Target, an antitoxin: MSGFLDRAKEQAQSALNQGKQKVDEVQQQRAGNDLLKRLGAAYYAERHGSGSPEATQQALTAVQAHITAHGDAFLRGSGT

Starting antibody Fv, with heavy (H:) and light (L:) chains each numbered sequentially: VH: EVQLVESGGGLVQPGGSLRLSCAASGLTSNKGLLSWVRQAPGKGLEWVSVFLNPNNTNNADSVKGRFTISRDNSKNTLYLQMNSLRAEDTAVYYCARHAFLSSMGVWGQGTTVTVSS VL: DIQMTQSPSSLSASVGDRVTITCRASQSIDSYLNWYQQKPGKAPKLLIYAASNLQSGVPSRFSGSGSGTDFTLTISSLQPEDFAIYYCQEVNLFNLRTTFGPGTKVDIK

Co-folded model of the target and the binder:
């Protein structure tokens, strides 16, 4: 009986940690993809006369900050 | 475990200059955003400056043109050069390391700057 | 620039009470909102990140909710060590700027 409760606590903690990791991965992927979209929009605007090099650099800096904090896995997108 | 220790605070006259240091230690790499956040006596938290790399920093409007953030990677130390100091710059200055989605997960204990005649 | 407000500015509560603190942004910030606890003479401590995610090591009596402009920090059963000032913080991932709310002081009754 006592060992059952200890194992149940360990399994509950492991499941909570795994769920937190999956939520974090989804959130950072979504945020990273939004920053990439902003970079693409800024670059396109610059090349077509409606943007500026400063706006493109700001968008690139935001992507660099995200990579520094979370790595670059979001650049490869979500697979199936 | 990451630890941040601020130093360099003190008493300075208006118009003076002061350089704060934030020494980082622990097993974590030098990667990540670092910020200075200040708190005037009896007041709330105010973000001051963020460092990503030498070419990519940002400052609050209240300190723009007067404060410069920098990092010496060889010493694992963040700096805040404060020029043209004013009485309203009086505060405890915290160094903070950004964590998930730019939340500030690690804070130093702060260093006190007093700007007074 | 984004303006942040918090309600209430202060409250008095007893151990065991349910405490609710709200934070409002002047424009939508999605869920890029964090909550911090600060005790007298101490640095702030991260409690909640991205509106609703509990930071490692923070007791489960703390929870966050909300999106867009309205956010809530809840303490389900107030403990003696929870008497502190609580700050929300919005983060702009695009320009790396951030704004803290003015704080909510939670005092012992």
């Amino acid at each position: 009986m006592s060992g059952f409760l200890d194992r149940a606590k360990e399994q509950a903690q492991s499941a909570l940690n795994q769920g937190k990791q999956k939520v974090d991965e989804v959130q950072q992927q979504r945020a990273g993809n939004d920053l990439l979209k902003r970079l693409g929009a800024a670059y396109y605007a610059e090349r077509h006369g409606s943007g500026s090099p400063e706006a493109t650099q700001q968008a690139l800096t935001a992507v660099q900050a995200h990579i520094t904090a979370h790595g670059d896995a979001f650049l490869r997108g979500s697979g199936t | 475990e990451v630890q941040l220790v601020e130093s360099g605070g003190g008493l300075v006259q208006p118009g003076g200059s002061l350089r704060l240091s934030c020494a980082a230690s622990g097993l974590t790499s030098n990667k990540g955003l670092l910020s200075w956040v200040r708190q005037a006596p009896g007041k709330g938290l105010e973000w001051v400056s963020v460092f990503l790399n030498p070419n990519n920093t940002n400052n609050a409007d209240s300190v723009k043109g007067r404060f410069t953030i920098s990092r010496d990677n060889s010493k694992n130390t963040l700096y805040l050069q404060m020029n043209s100091l004013r009485a309203e710059d009086t505060a405890v200055y915290y160094c903070a390391r950004h964590a998930f989605l730019s939340s500030m997960g690690v804070w130093g204990q702060g260093t006190t700057v007093t700007v007074s005649s | 620039d984004i303006q942040m407000t918090q309600s209430p500015s202060s409250l008095s509560a007893s151990v065991g009470d349910r405490v609710t603190i709200t934070c409002r942004a002047s424009q939508s910030i999605d869920s890029y909102l964090n909550w911090y606890q600060q005790k007298p003479g101490k640095a702030p401590k991260l409690l909640i990140y991205a509106a609703s995610n509990l930071q490692s090591g923070v007791p489960s009596r703390f929870s966050g909710s909300g999106s867009g402009t309205d956010f809530t920090l809840t303490i389900s059963s107030l403990q003696p060590e929870d008497f502190a000032i609580y700050y929300c913080q919005e983060v702009n991932l695009f320009n790396l700027r951030t704004t803290f709310g003015p704080g909510t002081k939670v005092d012992i009754k």

However plausible, the structures and binding effects described here were computed, not measured.

The first candidate was H:p.Leu101Phe + L:p.Phe94Ile. In CDR-H3, H:Leu101 lay against target Gln27 and Gln28 and made a backbone hydrogen bond to His70. In CDR-L3, L:Phe94 touched target Arg38, Gln58 and Ala59. In predicted binding, the pair was a large step backward from the starting design. No reliable binding arrangement emerged, and neither swap could be blamed individually.

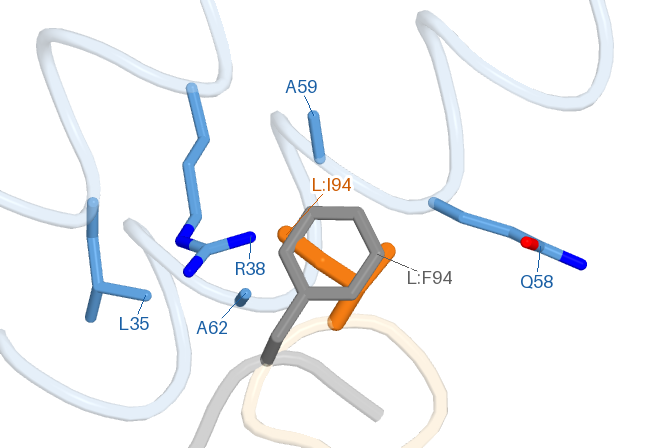
L:p.Phe94Ile, with the old side chain gray, the new one orange, and target residues including Arg38, Gln58 and Ala59 blue. Each close-up shows one of several predicted models, with close polar atoms joined by dashes; the discussion ignores those that don't recur across predictions.

Next came L:p.Ser31Asn + L:p.Asn95Ser. The CDR-L1 serine had no lasting target contact, and the CDR-L3 asparagine only brushed target Gln58. This binder was predicted to engage the target more tightly than the starting design, and it became the working design. The new residues made only glancing contacts, but L:Phe94 gained packing against target Leu35 and a backbone hydrogen bond to Gln58, while L:Tyr49 left target Lys20. Perhaps CDR-L3 sat more favorably.

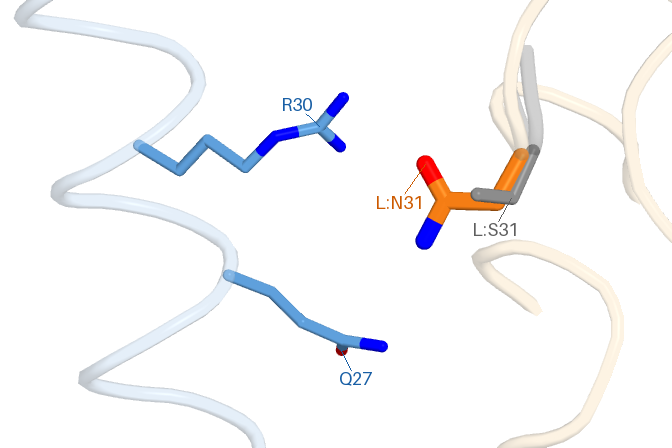
L:p.Ser31Asn beside target Gln27 and Arg30.

H:p.Leu52Gly + H:p.Leu101Ile replaced a CDR-H2 leucine resting on target Gln64 and Ala65, and the CDR-H3 leucine at target Gln27, Gln28 and His70. Modelling suggested a far less potent binder than the working design. It could not be placed confidently, possibly because glycine removed packing surface or because isoleucine, branching near the backbone, fitted differently.

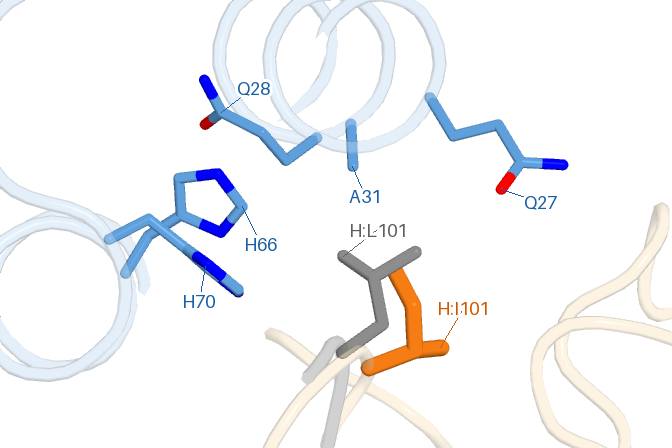
H:p.Leu101Ile, overlaid on the earlier design's pose, near target Gln27, Gln28 and His70.

H:p.Leu52Gly + L:p.Leu54Ile paired the same glycine swap with one in CDR-L2, where the leucine's backbone hydrogen-bonded to target Lys20. Computed binding fell far behind that of the working design. The complex was again uncertain. The shared glycine was a reasonable suspect, although it was never tried alone.

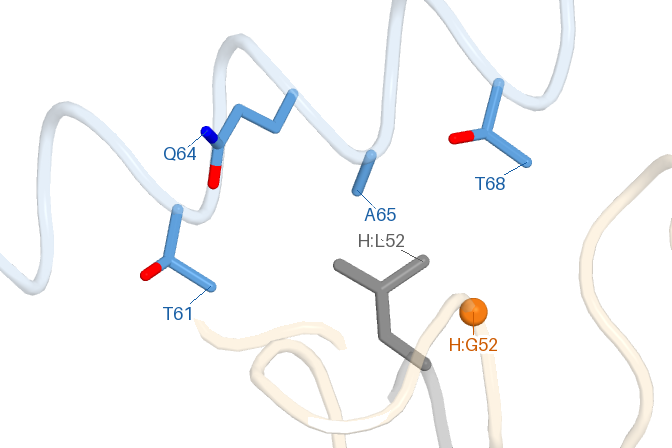
H:p.Leu52Gly with target Thr61, Gln64, Ala65 and Thr68.

L:p.Asn53Ser shortened a CDR-L2 residue that hydrogen-bonded to target Asp24 and Gln27. The resulting binder was predicted to hold the target more tightly than the working design, and the swap was kept. Serine only grazed those two residues, while framework L:Tyr49 regained its packing against target Lys20. The smaller side chain may have let its neighbors settle, outweighing the lost hydrogen bonds.

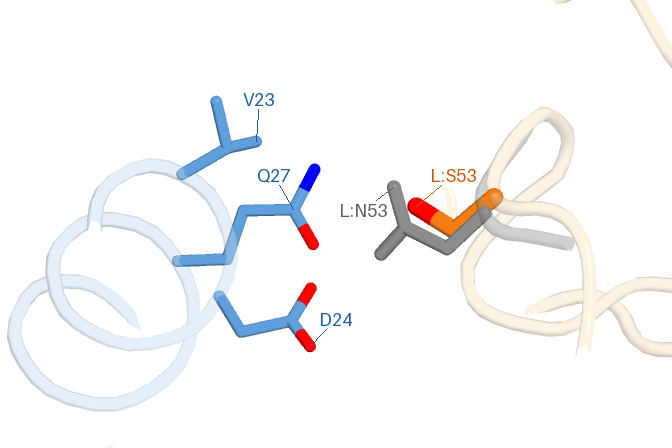
L:p.Asn53Ser near target Val23, Asp24 and Gln27.

H:p.Leu101Asn + L:p.Ser53Arg changed that lightly touching serine along with the leucine at target Gln28 and His70. The pair was expected to make binding much less potent than in the working design. No dependable pose was found. Either a polar amide in place of leucine or the bulk of arginine could have been responsible.

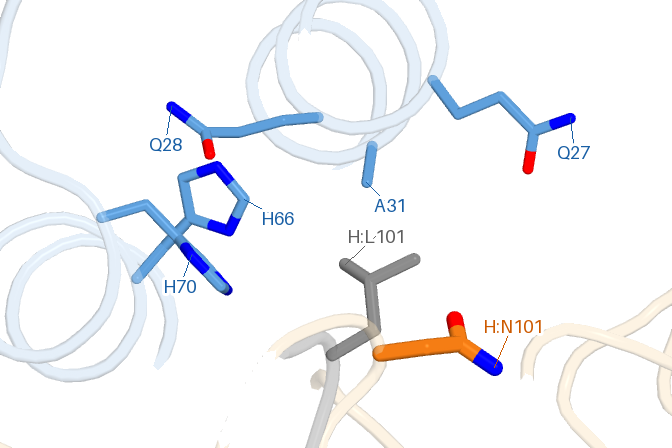
H:p.Leu101Asn among target Gln28, Ala31 and His70.

H:p.His98Leu altered a CDR-H3 residue with no consistent target contact. For predicted binding, it was a large setback relative to the working design. Leucine made no steady contact either. H:Leu33 gained target Thr68, but L:Tyr32 left target Ala31 and L:Phe94 lost its hydrogen bond to target Gln58. The histidine may have supported the loops from within.

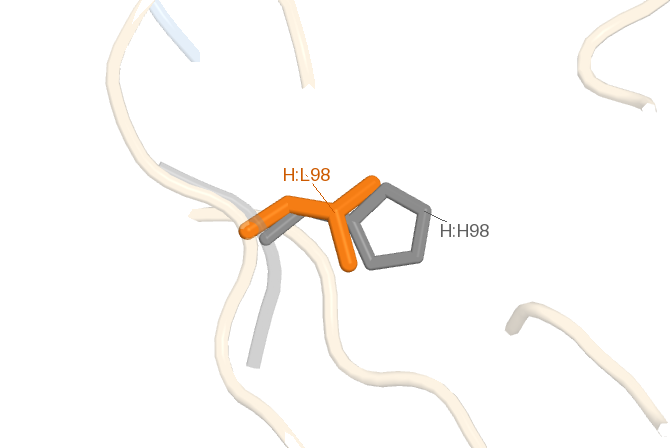
H:p.His98Leu, with no target residue close enough to draw.

H:p.Phe100Pro replaced a CDR-H3 ring lying against target Asp24, Gln27, Gln28 and His70. The modelled binder engaged the target far less tightly than the working design. Proline only skimmed target Ala69 and His70, and L:Phe94 lost its bond to target Gln58. New contacts elsewhere, with target Thr68 and Ala62, apparently did not compensate in this sequence.

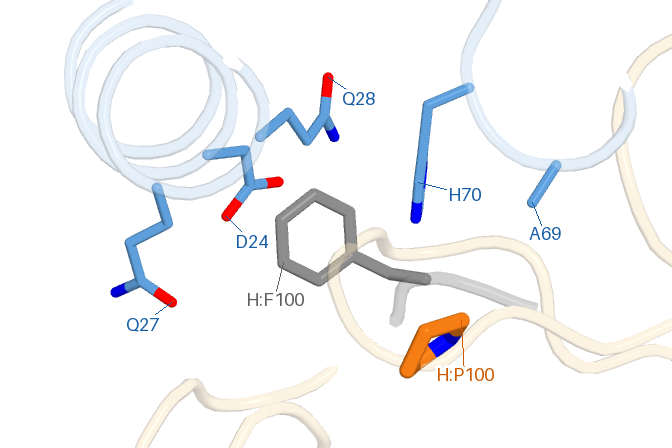
H:p.Phe100Pro with target Asp24, Gln27, Gln28 and His70.

H:p.Leu52Val + L:p.Asn31Ser trimmed the leucine on target Gln64, Ala65 and Thr68, and restored serine where asparagine brushed target Gln27. The prediction was for less potent binding than the working design offered. Valine kept target Ala65 and Thr68 but missed Gln64, and serine had no stable contact. The shorter reach, the reversal of an earlier swap, or both may have mattered.

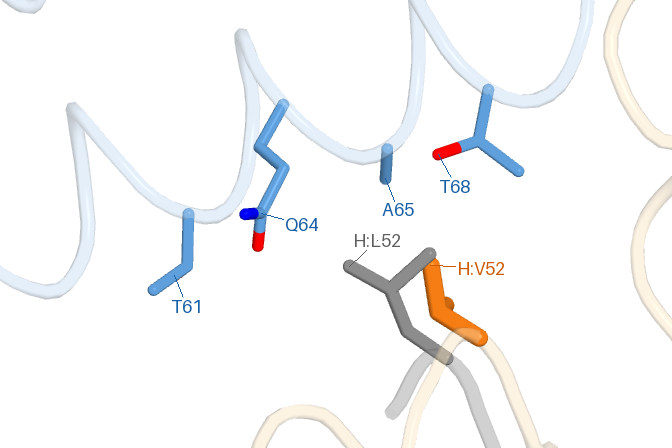
H:p.Leu52Val beside target Gln64, Ala65 and Thr68.

H:p.Phe100Tyr added a hydroxyl to the ring touching target Asp24, Gln27, Gln28 and His70. In computed binding, this was a step backward from the working design. Tyrosine hydrogen-bonded to the target backbone at Asp24 and Gln28, but H:Leu101 lost its packing with target Gln28, as did L:Leu93 with target Leu35. The new bonds probably did not repay the disturbed packing.

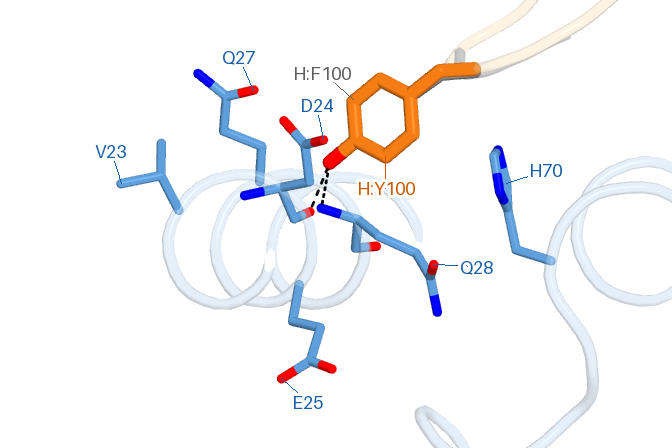
H:p.Phe100Tyr near target Asp24, Gln28 and His70.

H:p.Asn56Thr + L:p.Ala50Asp changed a CDR-H2 asparagine that touched and hydrogen-bonded to target Thr61, and a CDR-L2 alanine grazing target Gln27. This binder was predicted to engage much less tightly than the working design. Its placement was unresolved. Threonine may have broken the hydrogen bond, or aspartate may have been repelled by target Asp24.

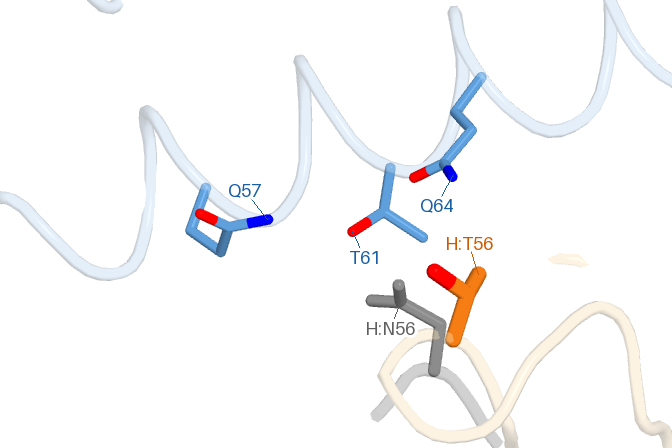
H:p.Asn56Thr, overlaid on the earlier design's pose, with target Gln57, Thr61 and Gln64.

H:p.Leu101Gln exchanged the leucine that packed against target Gln28 and bonded through its backbone to His70. It rendered the modelled binder far less potent than the working design. Glutamine scarcely reached target Ala31 and His70, and H:Phe100 lost target Asp24. This isolated swap suggested that leucine's nonpolar shape helped seat the loop.

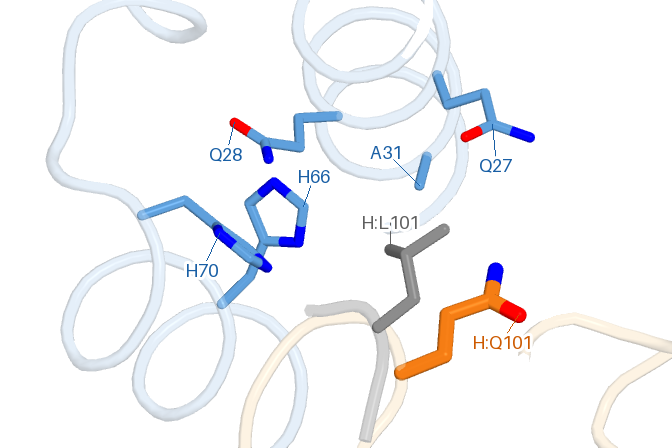
H:p.Leu101Gln among target Gln28, Ala31 and His70.

H:p.Leu101Val + L:p.Phe94Val shrank both that leucine and the ring spanning target Leu35, Arg38, Gln58 and Ala59. Predicted binding took a large step backward from the working design. H:Val101 contacted target Gln27, Gln28 and Ala31 but lost His70, while L:Val94 reached only target Gln58 and Ala62. H:Asn56 also left target Thr61, suggesting a wider shift of the interface.

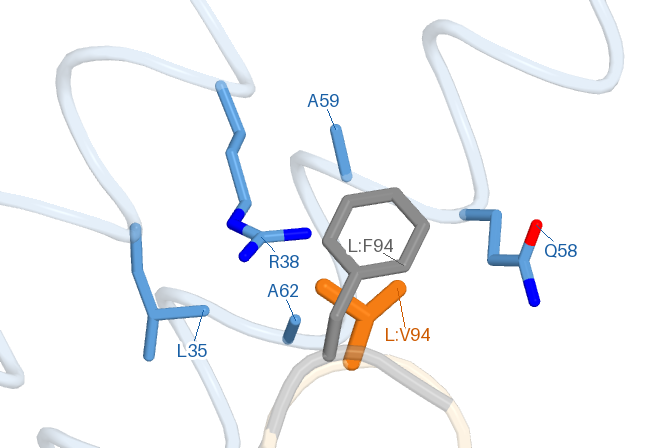
L:p.Phe94Val with target Leu35, Arg38, Gln58 and Ala62.

H:p.Phe100Pro + H:p.Met104Asn replaced the ring at target Asp24, Gln27, Gln28 and His70, plus a CDR-H3 methionine without steady target contact. The binder was predicted to engage more tightly than the working design, and both swaps were carried forward. Proline only brushed target His70, and asparagine made no lasting contact. Although some packing was lost elsewhere, H:Leu101 gained a backbone hydrogen bond to target Gln28 and packing against His70. Since proline alone had fared badly in the same background, H:Asn104 made the difference, perhaps by letting the stiffened loop adopt another shape.

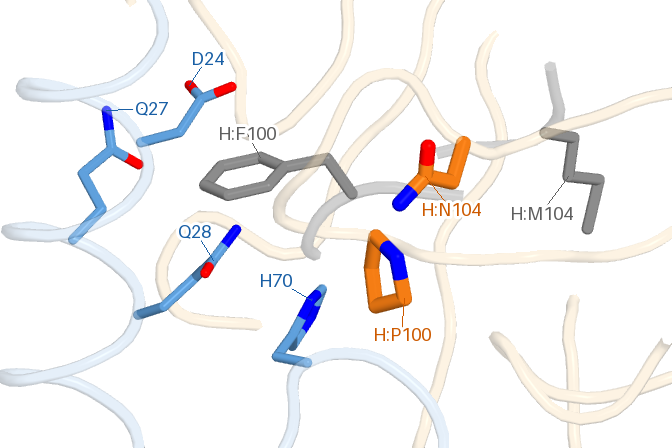
H:p.Phe100Pro + H:p.Met104Asn with target Asp24, Gln27, Gln28 and His70.

L:p.Phe94Arg put a charge where the ring covered target Leu35, Arg38, Gln58, Ala59 and Ala62. Binding was expected to be less potent than in the working design. Arginine retained only target Gln58, probably because it suited neither the nonpolar patch nor the positive charge of target Arg38.

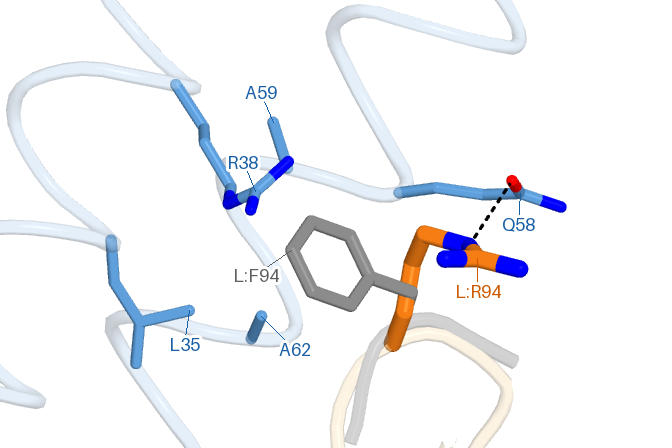
L:p.Phe94Arg near target Leu35, Arg38 and Gln58.

H:p.Asn30Ser + H:p.Gly32Ser changed two CDR-H1 residues that grazed target Thr68, the glycine also brushing Ala69. In predicted binding, this was a large loss relative to the working design. Both serines still grazed target Thr68, and H:Asn56 regained packing with target Thr61, so the contacts did not explain the result.

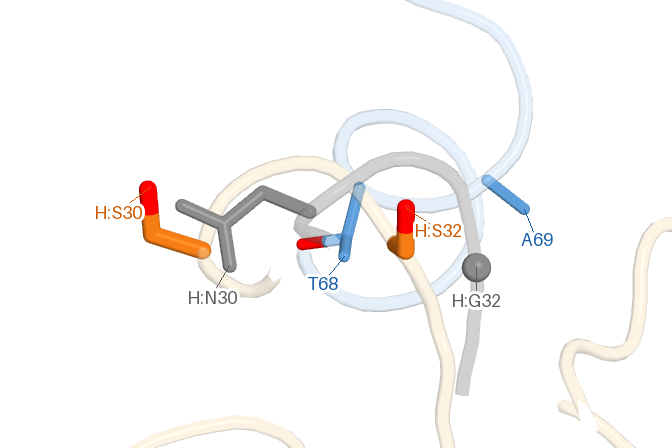
H:p.Asn30Ser + H:p.Gly32Ser beside target Thr68 and Ala69.

The best design overall was: VH: EVQLVESGGGLVQPGGSLRLSCAASGLTSNKGLLSWVRQAPGKGLEWVSVFLNPNNTNNADSVKGRFTISRDNSKNTLYLQMNSLRAEDTAVYYCARHAPLSSNGVWGQGTTVTVSS VL: DIQMTQSPSSLSASVGDRVTITCRASQSIDNYLNWYQQKPGKAPKLLIYAASSLQSGVPSRFSGSGSGTDFTLTISSLQPEDFAIYYCQEVNLFSLRTTFGPGTKVDIK

It carried H:p.Phe100Pro + H:p.Met104Asn + L:p.Ser31Asn + L:p.Asn53Ser + L:p.Asn95Ser. Its interface was confidently modelled, and its predicted binding was far better than at the start.

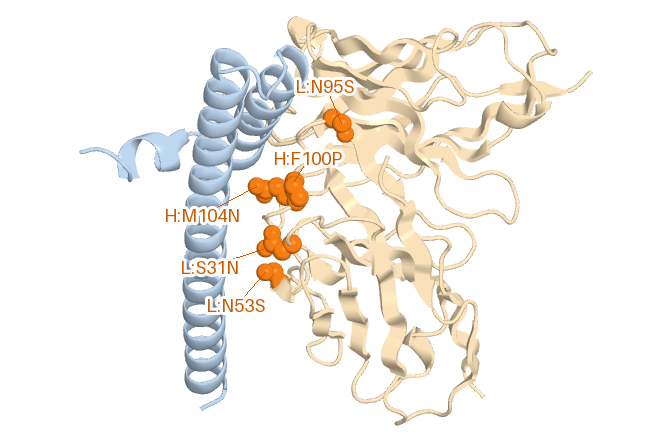
The final complex, with the target pale blue, the binder pale orange, and side chains differing from the start as orange spheres.

Against this helical site, the predictions favored three nonpolar anchors: leucine at H:101 against target Gln28 and His70, leucine at H:52 against target Gln64, Ala65 and Thr68, and phenylalanine at L:94 across target Leu35, Arg38, Gln58, Ala59 and Ala62. The evidence for H:52 came only from paired swaps. L:Leu93 and L:Leu96 added packing. Around these, hydrogen bonds joined H:Asn56 to target Thr61 and Gln64, L:Asn31 to target Gln27, L:Tyr49 to target Asp24, and the L:Leu54 backbone to target Lys20. L:Asp30 formed a salt bridge with target Arg38, despite lying near the like charge of target Asp34.

The predictions also favored changes beside the anchors: small serines at L:53 and L:95, the latter together with L:Asn31, and proline at H:100 when accompanied by H:Asn104. They argued against shrinking the anchors or making them polar, against tyrosine at H:100 or the paired CDR-H1 serines, and against assuming that a residue such as H:His98 was free to change because it lacked target contacts.